# A nanobody against the flagellar protein FlbD

The target is FlbD, a flagellar protein from Actinomycetes, or possibly one domain of it. Its binding site is mostly a helical face of alanines, isoleucines and interspersed charged residues, with a short strand alongside.

Target sequence: MIIVTRLNDTQFAINPDLIERIHANPDTTLIMVDGANFIVTETMAEVIERIASYRAHVIALAYDTQGEEIPRGPRKL

Starting nanobody (VHH): DVQLVESGGGLVQPGGSLRLSCAASGFTDSITFMGWFRQAPGKEREFIGAILSLSGSTFYAVSVKGRFTISRDNSKNTLYLQMNSLRPEDTAVYYCAADTINIDTLTFTIYWGQGTLVTVSS

Backbone model:
Amino acid sequence: MIIVTRLNDTQFAINPDLIERIHANPDTTLIMVDGANFIVTETMAEVIERIASYRAHVIALAYDTQGEEIPRGPRKL
Amino acid sequence: DVQLVESGGGLVQPGGSLRLSCAASGFTDSITFMGWFRQAPGKEREFIGAILSLSGSTFYAVSVKGRFTISRDNSKNTLYLQMNSLRPEDTAVYYCAADTINIDTLTFTIYWGQGTLVTVSS
Repeated sequence: MIIVTRLNDTQFAINPDLIERIHANPDTTLIMVDGANFIVTETMAEVIERIASYRAHVIALAYDTQGEEIPRGPRKL
Repeated sequence: DVQLVESGGGLVQPGGSLRLSCAASGFTDSITFMGWFRQAPGKEREFIGAILSLSGSTFYAVSVKGRFTISRDNSKNTLYLQMNSLRPEDTAVYYCAADTINIDTLTFTIYWGQGTLVTVSS
């Protein structure tokens, strides 16, 4: 999950695996695989950076299982 | 072709230092982060640390935090790992990794280097 911000400054969590496309026009629009659209205040580069950070931490957890139980969210992996 | 080539591995005494390099070449998609991993003999590959491409933010495994530092030279497309206060348990093959995005398809791909051996021994 990544946190993004609506134009009214309210935040919501989104599953980055369900994002099909990102448009900058001029606001950043997240186009979901199910056809839903979300307009967010973050730039395209900022959204991609948050997805990258999410991926890096998931990969890090996959390689750091020996000393600690990894909490599982609902089937996001 | 995409390549990640690690260098700088070798034999070092406990308490010593080494600096590893990873030269990235052949990438057509944008690199979103780069990282270091290691694999000791008979053990599974272990995360060391990563650096995000846009912000330059870093994060580290607890076992190396405060001893290892990741940096990147964007002009040379080279990732570094400065290892200080080395211990025998740091003995491993160290791997460079890079995660990329194809912006048109939102497809992410992780690439791995061949590894460089670090031996910490008296």

Numbering runs sequentially along each chain, without an antibody scheme. All structures and outcomes here are computed rather than measured, and real binding may differ.

The binder's CDR3 loop covers the strand and the helix from target Met44 to Ile59. CDR1 meets the middle of the helix, CDR2 runs from target Ala45 to His57, and framework residues surround target Tyr63. Each variant is built on and compared with the reference, the best design so far, which is initially the starting nanobody.

## CDR2 and CDR3 along the helix

F59R+I101L lowers predicted affinity. In CDR2, Phe59 lies against target Ala56 and His57; arginine hydrogen-bonds to His57 but leaves Ala56. In CDR3, Leu101 meets target Ile48 as isoleucine did, while binder Ile103 loses that residue. Reduced nonpolar contact in either loop could explain the decline.

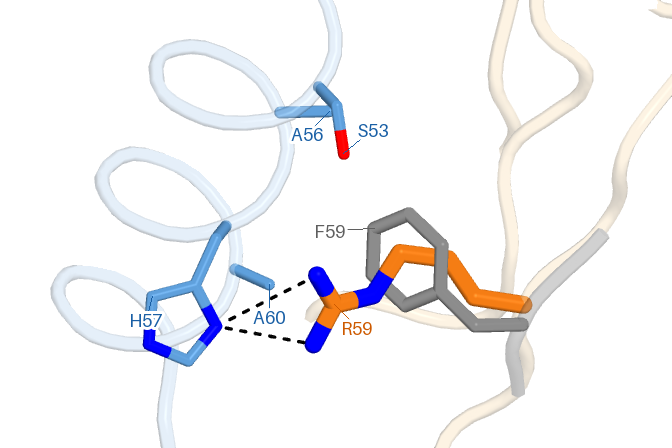
F59R beside target Ala56 and His57, with the old side chain gray, the new one orange and target residues blue. Here and below, any dashes link polar atoms that lie close in one sampled model; the text goes by what most predictions agree on, which may be fewer bonds.

The L52T+L54K variant is predicted to engage the target far less strongly than the reference. Binder Leu52 rests on target Glu49 and Ser53, and binder Leu54 on target Ala45 and Glu49. Both replacements only graze the helix. Lysine forms no salt bridge with the nearby glutamate, so packing seems to be surrendered for little return.

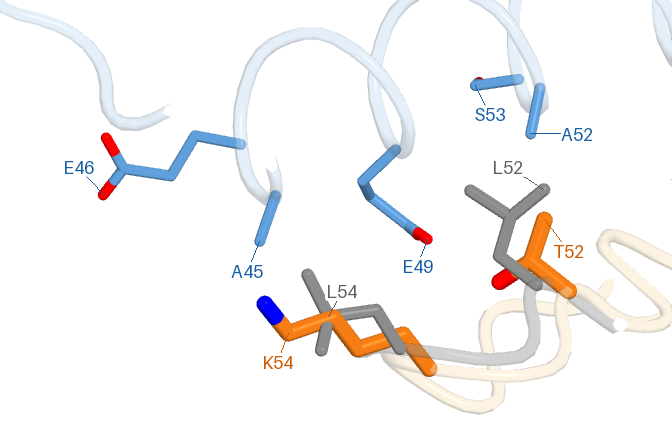
L52T+L54K near target Ala45, Glu49 and Ser53.

L52Q+F108S is expected to bind far more loosely. Besides replacing Leu52, it removes the CDR3 ring that covers target Ile51 and Arg55. The binder can no longer be placed reliably, so the new contacts are unknown. Making two hydrophobic contact residues polar is a plausible cause.

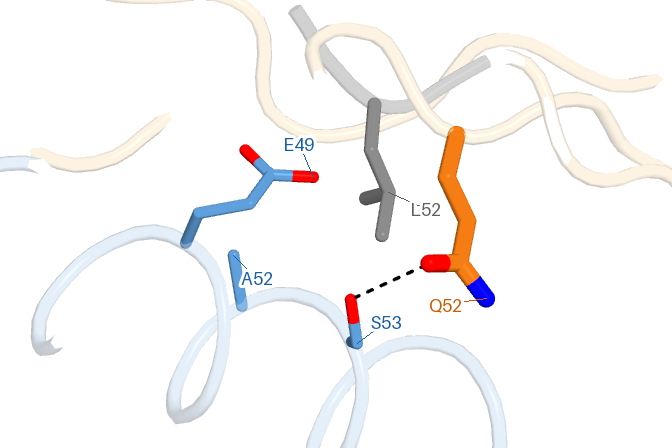
L52Q with target Glu49, Ala52 and Ser53.

If D99W+L106D were made, binding is predicted to be severely compromised. In the reference, CDR3's Asp99 forms a salt bridge with target Arg55, and its Leu106 lies along target Ile19 through Ile22. The variant has no dependable pose. Tryptophan cannot supply the charge pair, and aspartate at 106 might be repelled by target Glu20.

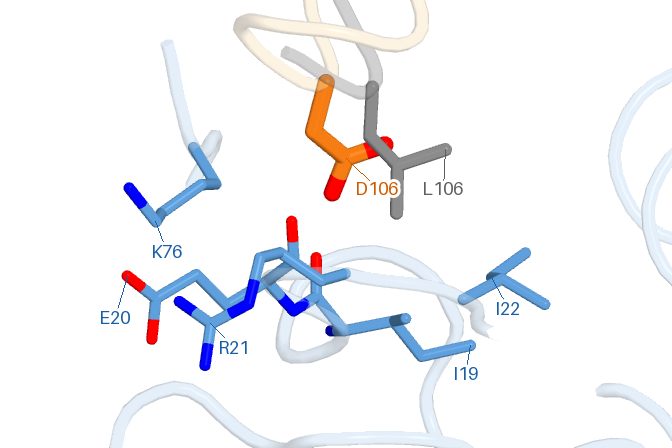
L106D with target Ile19, Glu20, Arg21 and Ile22.

The computed effect of S53T+L54Y on binding is about neutral. Binder Ser53 only brushes target Glu49, and threonine makes no lasting contact. Tyr54 covers target Ala45 and Glu49 as leucine did, suggesting that this position has room for a ring. The starting design remains the reference.

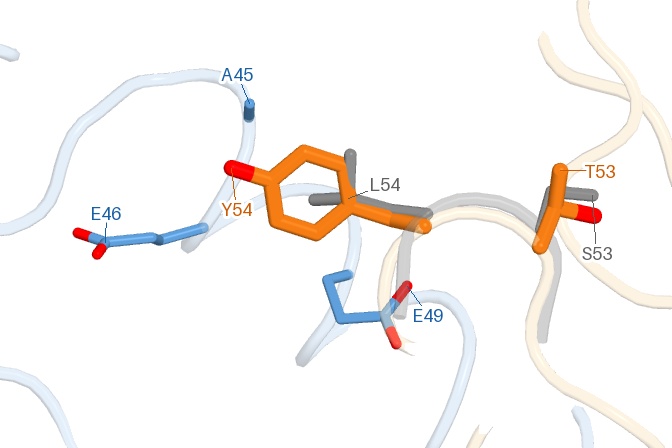
S53T+L54Y near target Ala45, Glu46 and Glu49.

## Around target Glu49, Arg55 and His57

With L52N+F108L, the binder is modelled as holding the target far less firmly. No trustworthy arrangement emerges. Asparagine offers less nonpolar surface than Leu52 presented to target Glu49 and Ser53, and leucine lacks the flat ring that covered target Ile51 and Arg55. Either change could be responsible.

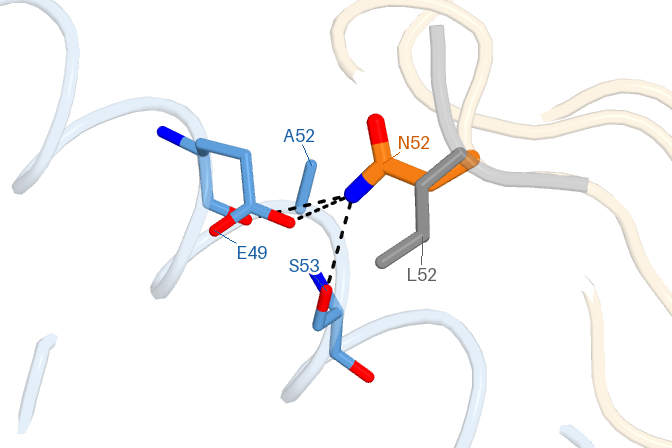
L52N with target Glu49, Ala52 and Ser53.

F59Q+D99W sends predicted affinity sharply down. It removes both the ring against target Ala56 and His57 and the negative charge facing target Arg55, leaving the pose uncertain. D99W has now fared poorly with two different partners, though neither variant isolates it.

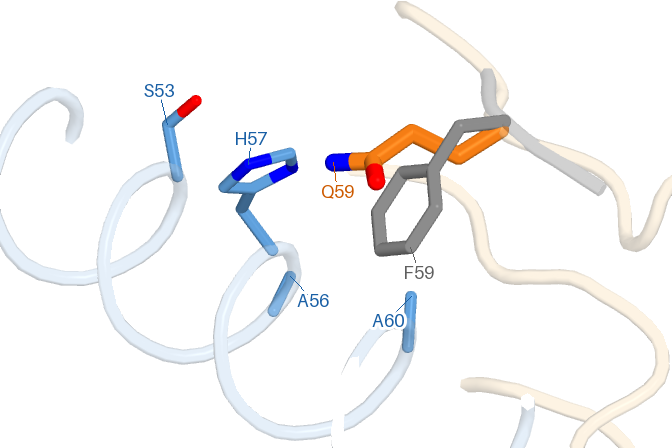
F59Q with target Ala56, His57 and Ala60.

The L52R+F108M variant is expected to engage the target far less strongly. Arginine could in principle pair with target Glu49, and methionine stays hydrophobic, but there is no reliable complex in which to check either idea. These flexible chains may substitute poorly for the shapes of binder Leu52 and Phe108.

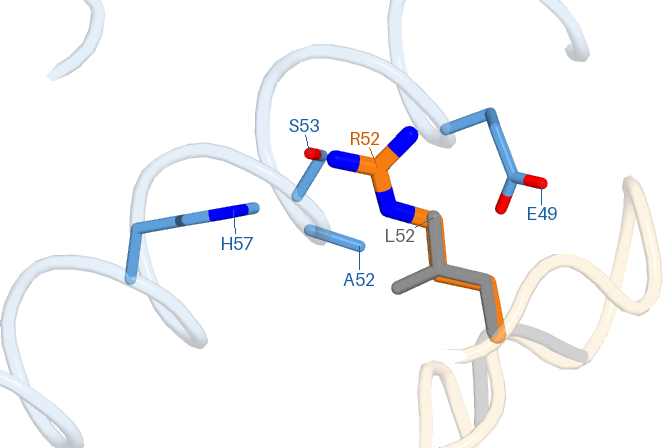
L52R laid onto the reference pose, near target Glu49, Ser53 and His57.

D99N+I103H is predicted to be much looser than the reference. Asparagine resembles aspartate in size but is uncharged, and the salt bridge to target Arg55 disappears. Binder Ile103 nestles against target Met44 and Ile48, whereas histidine only skims Ile48. The binder also shifts, its Phe33 trading target Arg55 for Ala52. Lost charge pairing and lost packing may both contribute.

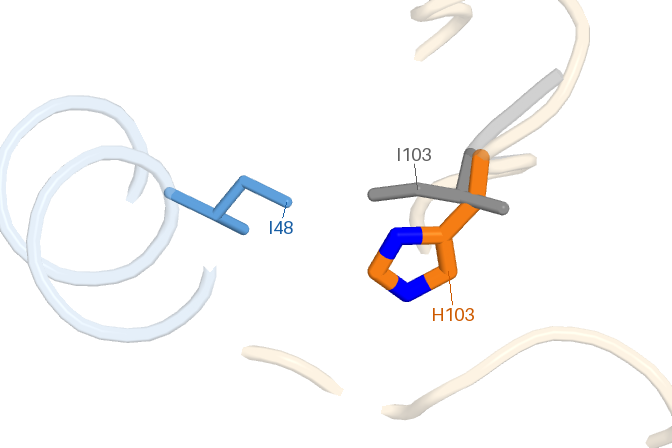
I103H beside target Ile48, with the old binder laid onto the new pose.

Making L52K+F59M would be expected to compromise binding badly. These CDR2 positions normally cover target Glu49, Ser53, Ala56 and His57. With two flexible replacements, one of them charged, the binder finds no convincing placement, perhaps because both footholds are disturbed together.

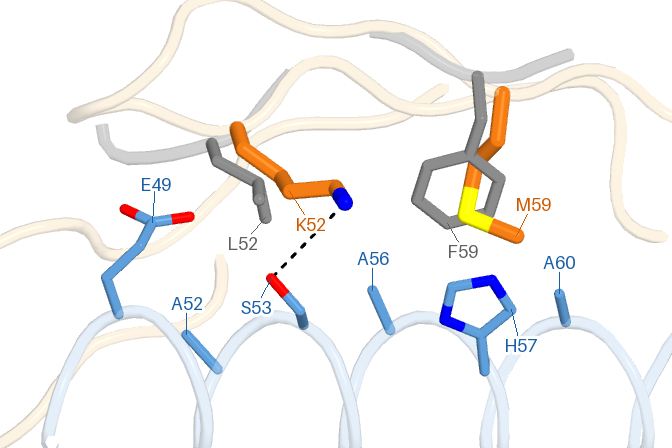
L52K+F59M with target Glu49, Ser53, Ala56 and His57.

The predicted effect of F59N+I101Y is a large reduction in binding. A small amide replaces the ring over target Ala56 and His57, while a bulky ring replaces the isoleucine against target Ile48. The pose is too uncertain for contacts to explain the result.

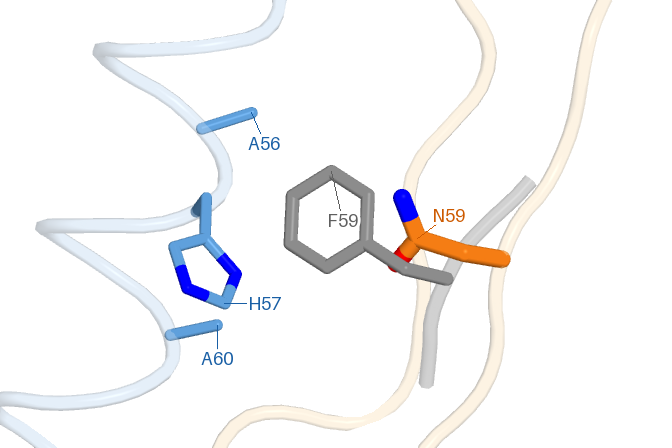
F59N, from F59N+I101Y, with target Ala56, His57 and Ala60.

With T32A+F59N, the binder's computed hold is far weaker. In CDR1, Thr32 sits against target Ala52, which alanine hardly reaches. Asn59 makes no steady contact in place of the ring's packing on target Ala56 and His57. The repeated losses suggest that Phe59 matters, although T32A may share the cost.

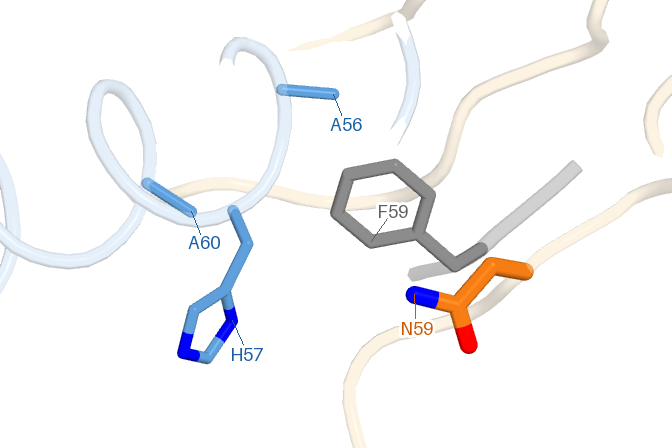
F59N, from T32A+F59N, with target Ala56, His57 and Ala60.

L52S+F59I brings a steep fall in predicted affinity. Ser52 hydrogen-bonds to target Glu49 in place of leucine's packing, and Ile59 leaves target His57 and scarcely reaches Ala56. The binder shifts, losing contacts from its Phe33 to target Arg55 and its Leu54 to target Ala45, plus the backbone hydrogen bond between its Ser55 and target Glu49. One new hydrogen bond apparently cannot offset these losses.

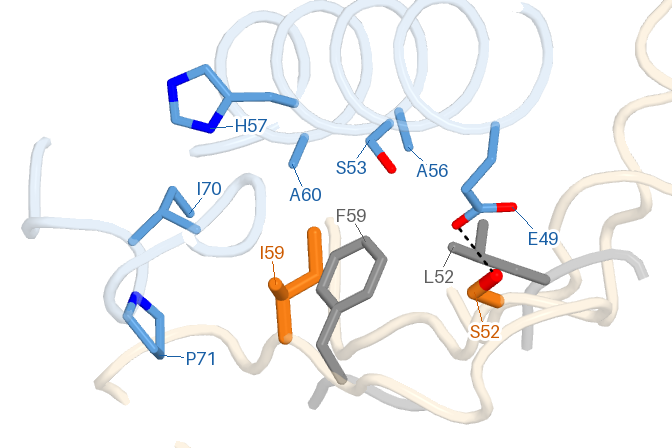
L52S+F59I near target Glu49, Ser53, Ala56 and His57.

## The strand contact and the helix-facing loops

The F59W+L106Q variant is predicted to engage the target less strongly than the reference, which is still the starting design. Trp59 retains contact with target Ala56 and His57. Gln106 keeps target Arg21 and Ile22 and hydrogen-bonds to the latter's backbone, but gives up Ile19 and Glu20. The pose shifts, separating binder Phe33 from target Arg55 and binder Ile103 from target Ile48, so the cost may be spread across the interface.

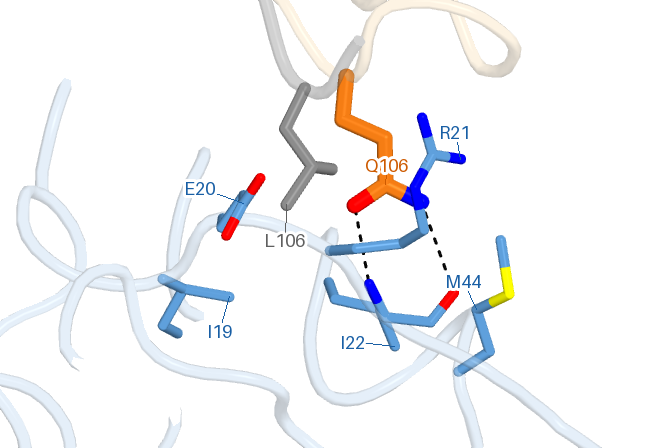
L106Q beside target Ile19 through Ile22 and Met44.

F33W+S53R is expected to bind more tightly, and it becomes the reference. In CDR1, Trp33 keeps phenylalanine's contacts with target Ala56 and Ile59 and exchanges Arg55 for Ala52. Alanines leave shallow nonpolar patches on a helix, which may suit the broad indole ring. Binder Arg53, like the serine before it, only brushes target Glu49. The contacts point toward tryptophan, but the pairing prevents crediting it alone.

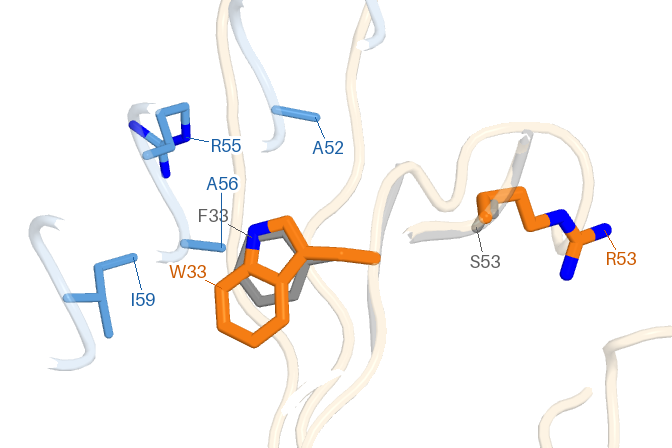
F33W+S53R with target Ala52, Arg55, Ala56 and Ile59.

Adding L52A+L106M to this reference is predicted to compromise binding, and the pair is not kept. Ala52 still touches target Glu49 but loses target Ser53. Met106 retains target Glu20 and Ile22 but loses Ile19 and Arg21. Both replacements are nonpolar, suggesting that size and shape matter as well as hydrophobicity.

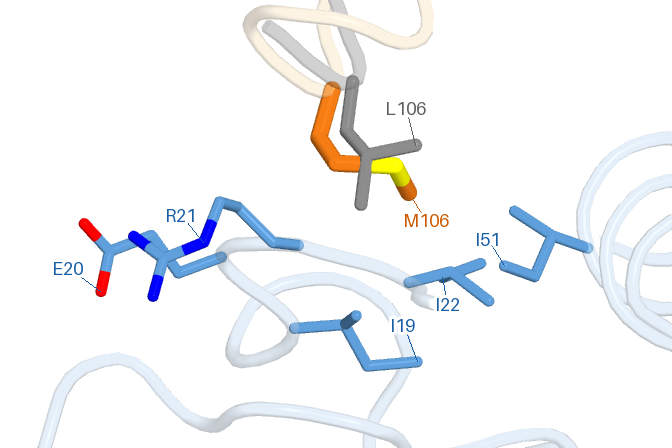
L106M beside target Ile19 through Ile22 and Ile51.

The computed effect of S55H+L106I is an improvement in binding, and both changes are carried forward. In CDR2, Ser55 makes two hydrogen bonds to target Glu49. Histidine keeps the backbone one, lies against Glu49 and reaches target Glu46 with a new hydrogen bond. Ile106 retains only target Ile22 of leucine's partners, and binder Thr32 loses target Ala52. Engaging both glutamates may outweigh those losses, though the two changes are not tested separately.

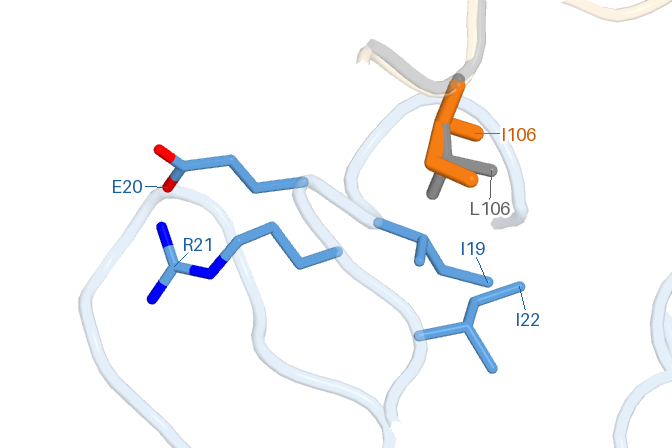
L106I beside target Ile19, Glu20, Arg21 and Ile22.

## The whole interface

The best design overall is F33W+S53R+S55H+L106I. It is predicted to bind far better than the starting nanobody, and its interface is modelled with confidence.

Final sequence: DVQLVESGGGLVQPGGSLRLSCAASGFTDSITWMGWFRQAPGKEREFIGAILRLHGSTFYAVSVKGRFTISRDNSKNTLYLQMNSLRPEDTAVYYCAADTINIDTITFTIYWGQGTLVTVSS

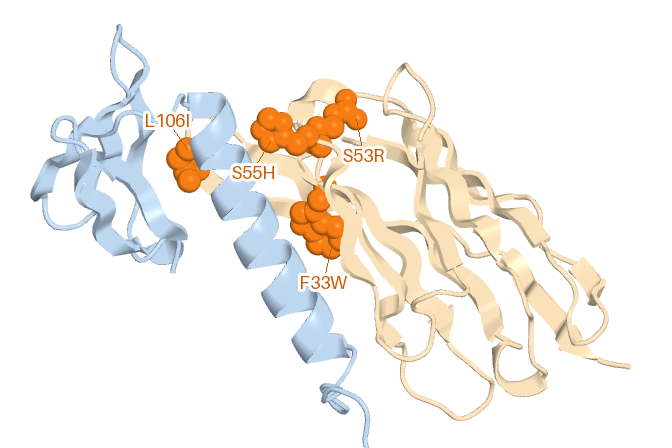
The final complex, with the target pale blue, the binder pale orange and side chains that differ from the start as orange spheres.

Because every variant pairs two changes, preferences at single positions remain inferences. Along the helix, the predictions favor broad hydrophobic side chains: binder Trp33 over target Ala52, Ala56 and Ile59, binder Phe59 over target Ala56, His57 and Ala60, and binder Leu52 against target Glu49 and Ser53. Near target Glu46 and Glu49, they favor a residue that both packs and hydrogen-bonds, such as binder His55, with leucine or tyrosine at position 54. Binder Arg53 has no clear contact role.

In CDR3, they favor a negative charge at 99 and phenylalanine at 108 beside target Arg55, isoleucines at 101 and 103 on target Ile48, and a branched hydrophobic residue at 106 against target Ile22. The binder's framework contacts around target Tyr63 are present in both the starting and final designs, but those positions are untested.

The predictions argue against small, polar or charged replacements at binder positions 52 and 59, removing the charge at 99 or the ring at 108, and giving up fitted nonpolar contact for a lone hydrogen bond.